# Mutations in a minibinder against an Actinoallomurus crystallin domain protein

The target was a beta/gamma crystallin domain-containing protein from Actinoallomurus.

Target sequence: MISVSRKPIKCAGIIAGAATLFMSLFSGPAFAINDVDCVSSDFLQIWYHDGEHSYESLCFANSGTIFPWGHNTIRWIDKVSTGNNDVIIHDDNRTDVYISRWNIVTYPNRPMATNHLTIQ

Starting binder sequence: MIKKLEGVESILPGEPADIYELDDIRFFFYEDGFAFIQVPEGAEDIYSDLMNNFDNDNMSELKEYLEELLNQ

Here is the predicted structure of the unmutated complex.
Amino acid sequence: MISVSRKPIKCAGIIAGAATLFMSLFSGPAFAINDVDCVSSDFLQIWYHDGEHSYESLCFANSGTIFPWGHNTIRWIDKVSTGNNDVIIHDDNRTDVYISRWNIVTYPNRPMATNHLTIQ
Amino acid sequence: MIKKLEGVESILPGEPADIYELDDIRFFFYEDGFAFIQVPEGAEDIYSDLMNNFDNDNMSELKEYLEELLNQ
């Protein structure tokens, strides 16, 4: 039996498309963690409060560590949805909390006092 | 199909939880009301609905519902 390795049917197309694919490979730099609009459940979303006010939320994407309210400001986390992100919530009062992707977590009686978080 | 799981590690290792699985989604309930929903990879299509419909105000009702399903 002839052991024939079938080459891609579009070898000529691959060569002609290599310039286009090459431009796609260089089209974007790696992103650092940033605030994003809360428009997709793929993003990390946290719900938090300060004092007597509001159940507010923020959303984040990309790997890194962020201080969403500045280095000197703490908020109490009520709920976390990790989306497509593995997350560390840095609790100023306790050991850091690790939450894997695709988890929704509620904290009715043990809110985390948090000033920064990490997407891994 | 619903079932109650035993011996599954949770997000809070060393703390006992009541753990239920319904259609590959796992629900963890702790004594003080801490709870979480774990959606396995490959089942992300219902994640947005779960995220938007469950919070700390309704987790005890959710647990009661799961218990009712388990005891049918």

All structures and outcomes here were computed, and none was confirmed by experiment.

## Trial 1: I37W

I37W made predicted binding far weaker than in the starting design and was dropped. In binder strand 4, I37 had formed a backbone hydrogen bond with target I104. The mutant could not be placed reliably on the target, perhaps because tryptophan was too bulky to let the two strands pair.

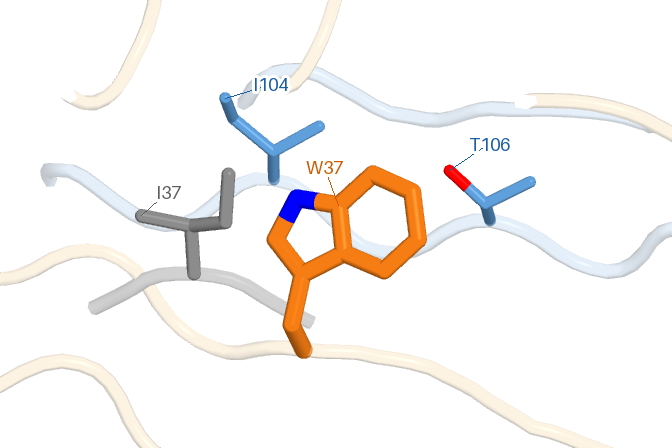
I37W near target I104 and T106, with the old side chain in gray, the new one in orange and target residues in blue. These views use one predicted model apiece and draw its polar contacts as dashes; the discussion ignores those that don't recur across predictions.

## Trial 2: D32Y

The calculation strongly disfavored D32Y, so the starting design stayed. From a binder loop, D32 had made a backbone hydrogen bond to target N109 and a salt bridge with target R110. No dependable binding arrangement emerged for the mutant. A large ring may have suited this loop poorly.

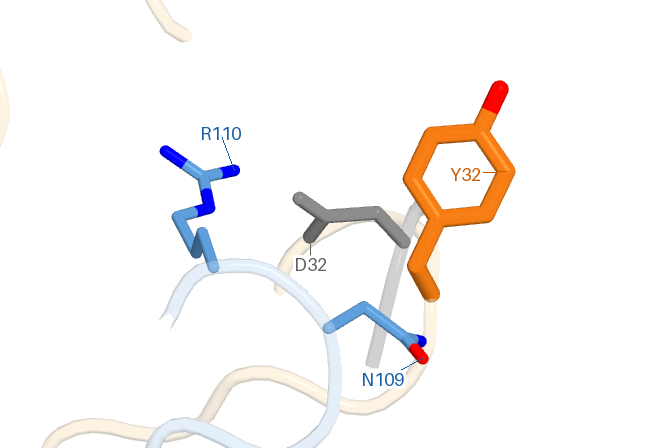
D32Y laid onto the earlier design's pose, beside target N109 and R110.

## Trial 3: F34L

Predicted affinity fell with F34L, and the mutation was set aside. F34, in binder strand 4, had rested against target V105, Y107 and R110. Leucine met target R94 and R110 instead, with the binder docked differently, so the loss could not be traced to any one contact.

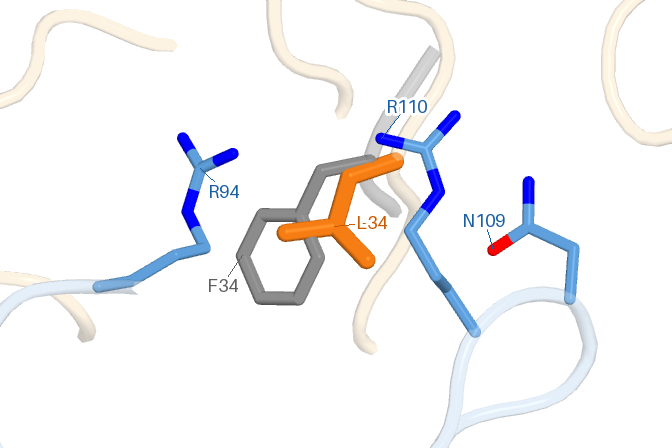
F34L with target R94, N109 and R110, the old binder laid onto the new pose.

## Trial 4: Q38K

Q38K left predicted affinity about the same and was not kept. Both glutamine and lysine at this strand 4 position lay against target N103. Each has a long, flexible side chain, which probably let one stand in for the other despite the added charge.

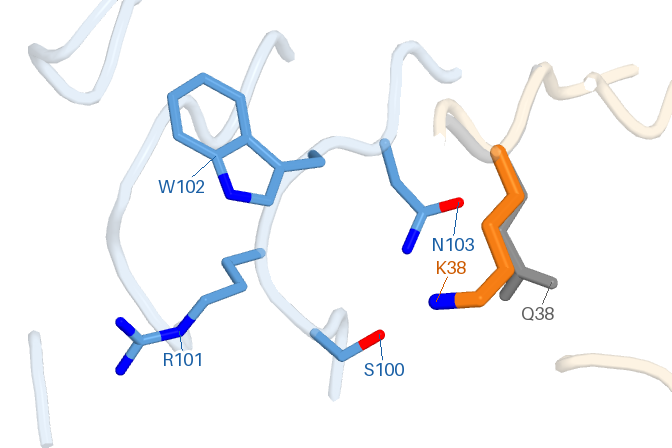
Q38K beside target S100, R101, W102 and N103.

## Trial 5: E15R+D55K

With E15R+D55K, predicted affinity fell steeply, and the starting design remained. Both positions lay in binder loops, where E15 had formed a salt bridge with target R110 and D55 had touched target K79. The mutant's placement was uncertain. Positive charges near two basic target residues plausibly caused repulsion, though neither mutation was tested alone.

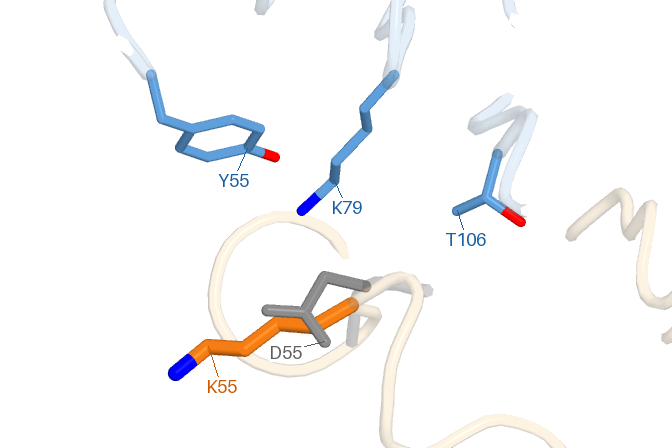
D55K in the binder, with target Y55, K79 and T106.

## Trial 6: D32E+A35S

Predicted binding was much weaker for D32E+A35S, which was discarded. Binder D32 had engaged target N109 and R110, while A35 in strand 4 had paired its backbone with target T106. The mutant gave no trustworthy complex, even though glutamate preserved the charge. The longer acid, the new hydroxyl at the strand junction, or both may have disturbed the fit.

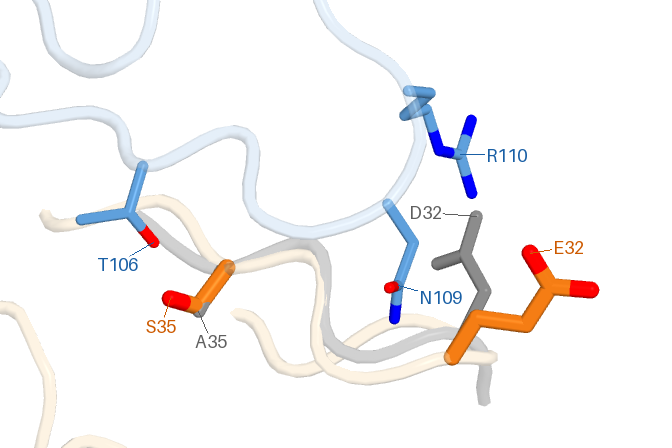
D32E+A35S laid onto the earlier design's pose, with target T106, N109 and R110.

## Trial 7: D32W

D32W was heavily disfavored by the calculation, leaving the starting design in place. The binder's position was too uncertain to show what became of its loop contacts with target N109 and R110. Together with D32Y, this suggested that the loop tolerated aromatic bulk badly.

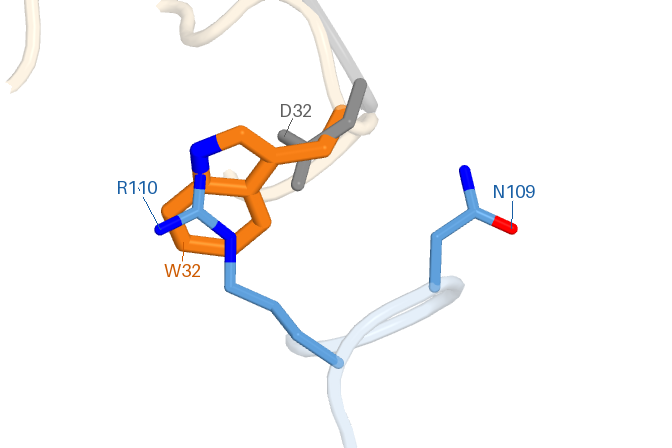
D32W laid onto the earlier design's pose, next to target N109 and R110.

## Trial 8: Y47H

Y47H weakened predicted binding and was not retained. From binder helix 1, Y47 had nestled among target S41, G83, W102, N103 and I104, hydrogen bonding to S81 and the backbones of T82, G83 and N103. Histidine kept only the bond to S81 and the packing with W102 and I104.

The binder also shifted. Its D32 gained packing with target R110, but A35, E44 and M51 each lost a contact. The shorter histidine probably could not reach the backbone groups available to tyrosine.

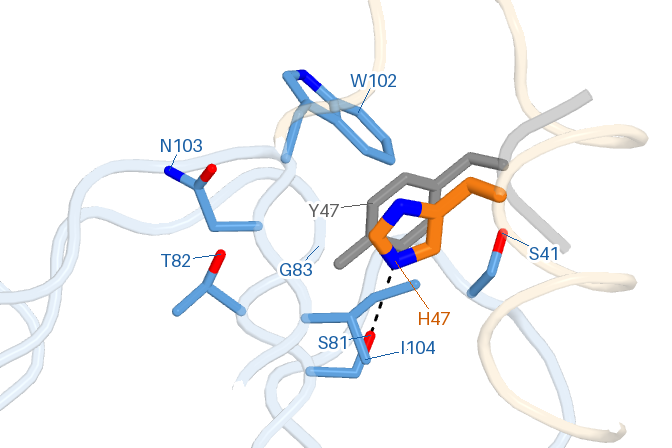
Y47H among target S41, S81, T82, G83, W102, N103 and I104.

## Trial 9: M51K

M51K raised predicted affinity, and this variant became the best design so far. In binder helix 1, M51 had touched target S41, W47, S81 and I104 and made a backbone hydrogen bond to K79. Lysine kept these partners, now hydrogen bonding to S41 and also to target Q45. The binder shifted, and its S48 gained a hydrogen bond to target S41.

Lysine seemed to suit this mixed surface, since its carbon chain could pack much like methionine while its amino group served the polar neighbors.

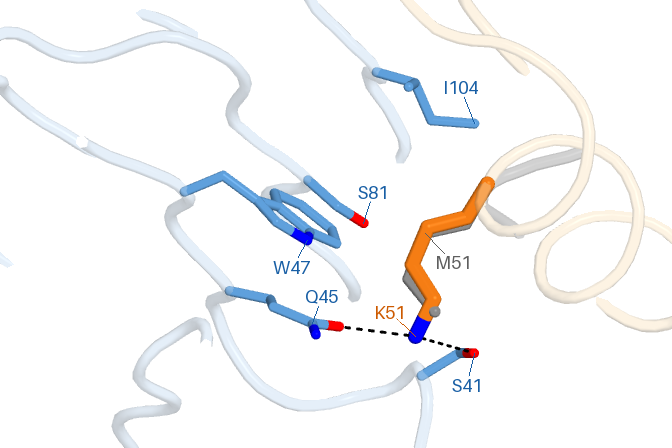
M51K with target S41, Q45, W47, S81 and I104.

## Trial 10: E44W

Added to the M51K design, E44W lowered predicted affinity and was dropped. E44 in binder helix 1 had leaned against target W102, whereas tryptophan found no lasting partner and the binder moved. Aromatic rings need suitable geometry to stack, and this position apparently did not offer it.

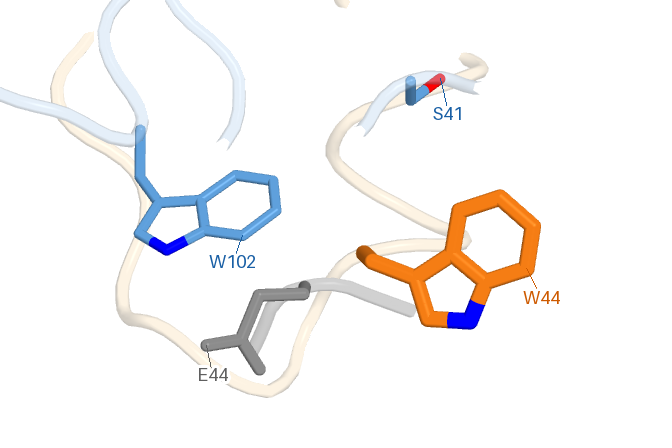
E44W near target S41 and W102.

## Trial 11: N71E

Predicted binding was essentially unchanged by N71E, so the M51K design stayed. Neither residue, near the binder's end in helix 2, made a persistent target contact. Although the binder shifted, the new charge was probably too remote to matter.

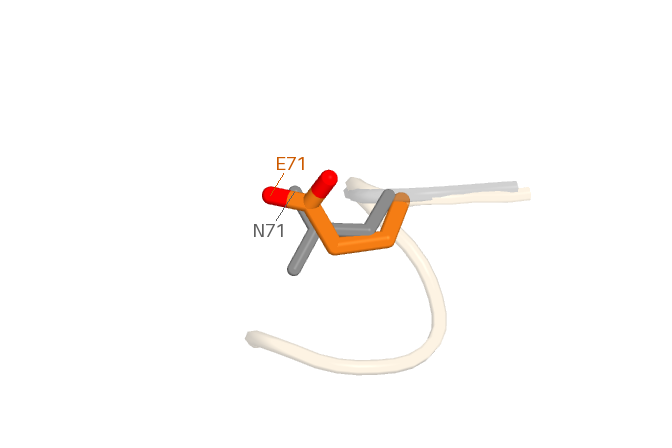
N71E, with the old binder laid onto the new pose and no target residue close enough to draw.

## Trial 12: S10T

The calculation favored S10T, which joined M51K in the best design so far. Neither serine nor threonine in this binder loop consistently touched the target, so the contacts did not explain the gain.

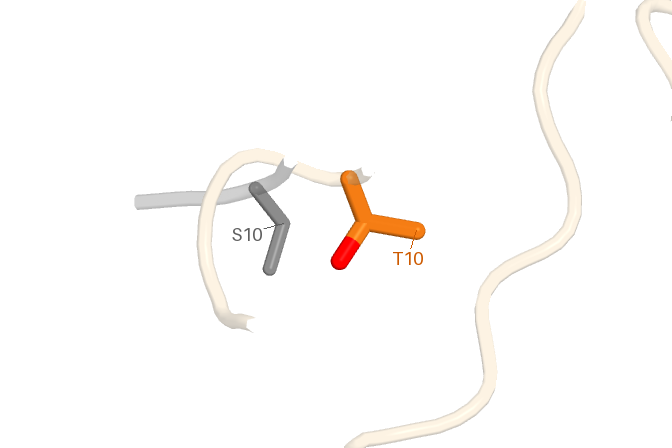
S10T, with no target residue near enough to appear.

## Trial 13: A35V+D55S

A35V+D55S gave weaker predicted binding than the S10T+M51K design and was set aside. In binder strand 4, valine kept the backbone bond with target T106 and added packing with P108. In the loop, serine only grazed target T106, where D55 had touched K79.

Binder F34 traded target V105 for M112, and F36 reached target I99. The E15 salt bridge to target R110 and the D32 bond to target N109 disappeared. The strand's fit seemed to have changed, but either mutation could have been responsible.

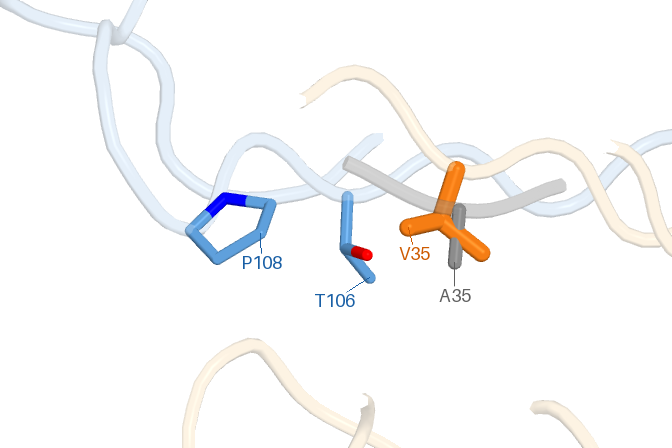
A35V beside target T106 and P108.

## Trial 14: G33V

With G33V, predicted affinity fell, and glycine was retained. G33 in binder strand 4 had only brushed target T106 and P108. Valine made a backbone bond with target N109 and packed against R110, while binder F54 and M59 gained contacts with target T106 and P108, respectively.

However, binder E15 and D32 lost their salt bridges to target R110, and F34 left target V105. Adding a side chain may have crowded its neighbors at a cost greater than the new contacts repaid.

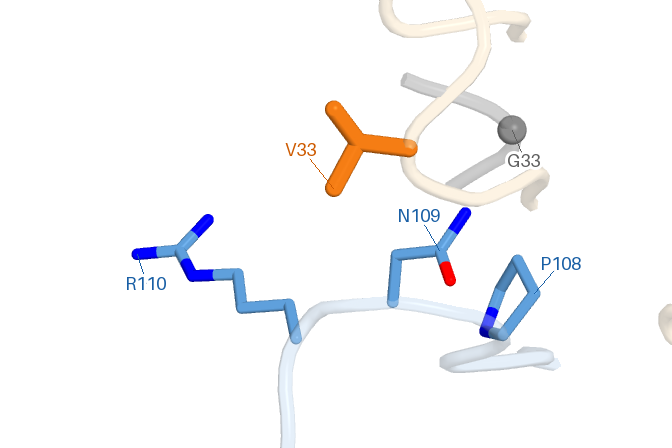
G33V with target P108, N109 and R110.

## Trial 15: I37Y

Predicted binding became far weaker with I37Y, which was discarded. Tyrosine preserved the strand's backbone bond with target I104 and also packed against that residue. Elsewhere, binder E44, S48 and D55 lost their respective contacts with target W102, S41 and K79. As with I37W, the ring was plausibly too large, here perhaps unsettling helix 1.

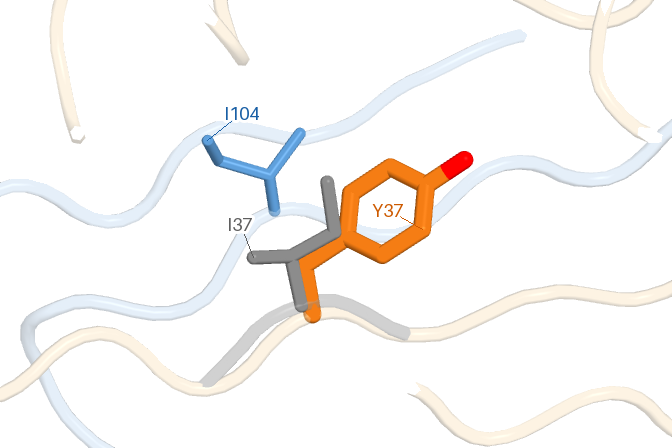
I37Y next to target I104.

## Trial 16: F34T+F36V

Predicted affinity rose with F34T+F36V, and both mutations entered the best design so far. Of the target residues that F34 had touched, threonine kept only Y107, while valine maintained F36's contact with target V105. Binder I11 gained packing with target N103, and binder Q38 gained a hydrogen bond to it. The E15 salt bridge to target R110 and the D55 contact with target K79 were lost, suggesting that neither was essential.

Threonine and valine branch at the beta carbon and tend to favor strands, so they may have steadied binder strand 4. Their separate contributions remained unknown.

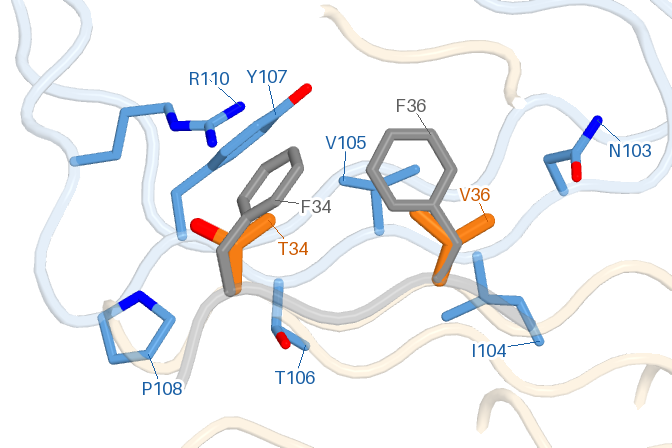
F34T+F36V along target N103 to P108, with R110 also drawn.

## Trial 17: D32G

D32G made little difference to predicted binding and was not adopted. Glycine kept the loop's backbone bond to target N109 but lost the salt bridge with R110, while binder V36 gained contact with target N103. At least in this background, the charge appeared dispensable. The earlier losses at position 32 may therefore have owed more to size or loop shape.

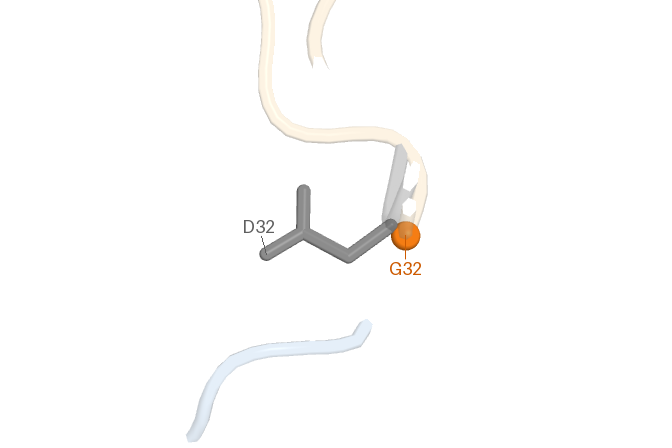
D32G, with the old binder laid onto the new pose and no target residue within drawing range.

## The final design: S10T+F34T+F36V+M51K

The best design overall came from trial 16. Its predicted binding was far stronger than that of the starting design, and its interface was modelled with confidence.

Final binder sequence: MIKKLEGVETILPGEPADIYELDDIRFFFYEDGTAVIQVPEGAEDIYSDLKNNFDNDNMSELKEYLEELLNQ

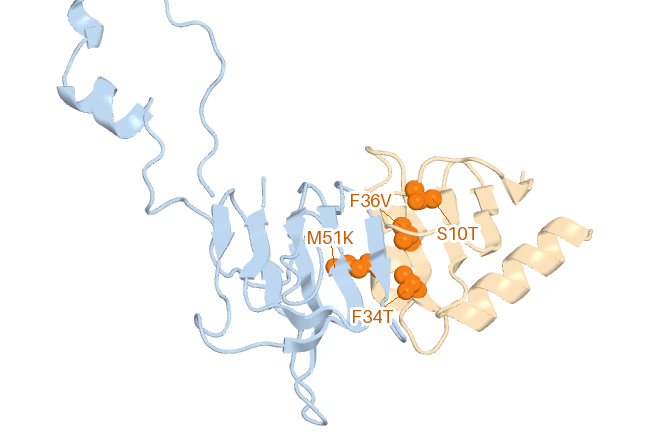
The whole final complex, with the target in pale blue, the binder in pale orange and side chains that differ from the start as orange spheres.

## What this target wants from a binder

The predictions favored a binder strand running along target W102 to T106, held by backbone hydrogen bonds from binder A35, I37 and the adjoining V39. Modest side chains suited this stretch: glycine at 33, alanine at 35, isoleucine at 37, and threonine and valine together at 34 and 36. Position 38 accepted glutamine or lysine against target N103.

Binder helix 1 supplied the other main anchor. The calculation preferred tyrosine at 47, where it combined ring packing with hydrogen bonds to the target backbone, and lysine at 51, where it packed against target W47 and I104 while bonding to S41 and Q45. Threonine was also favored at binder position 10, without an evident contact.

The predictions argued against large aromatics at binder positions 32, 37 and 44, and against valine at 33, leucine at 34 and histidine at 47. The paired charge reversals near target K79 and R110 were also disfavored, as were both pairs that altered A35. Overall, a good fit along the strand and well-placed hydrogen bonds appeared to matter more than added bulk or any single salt bridge.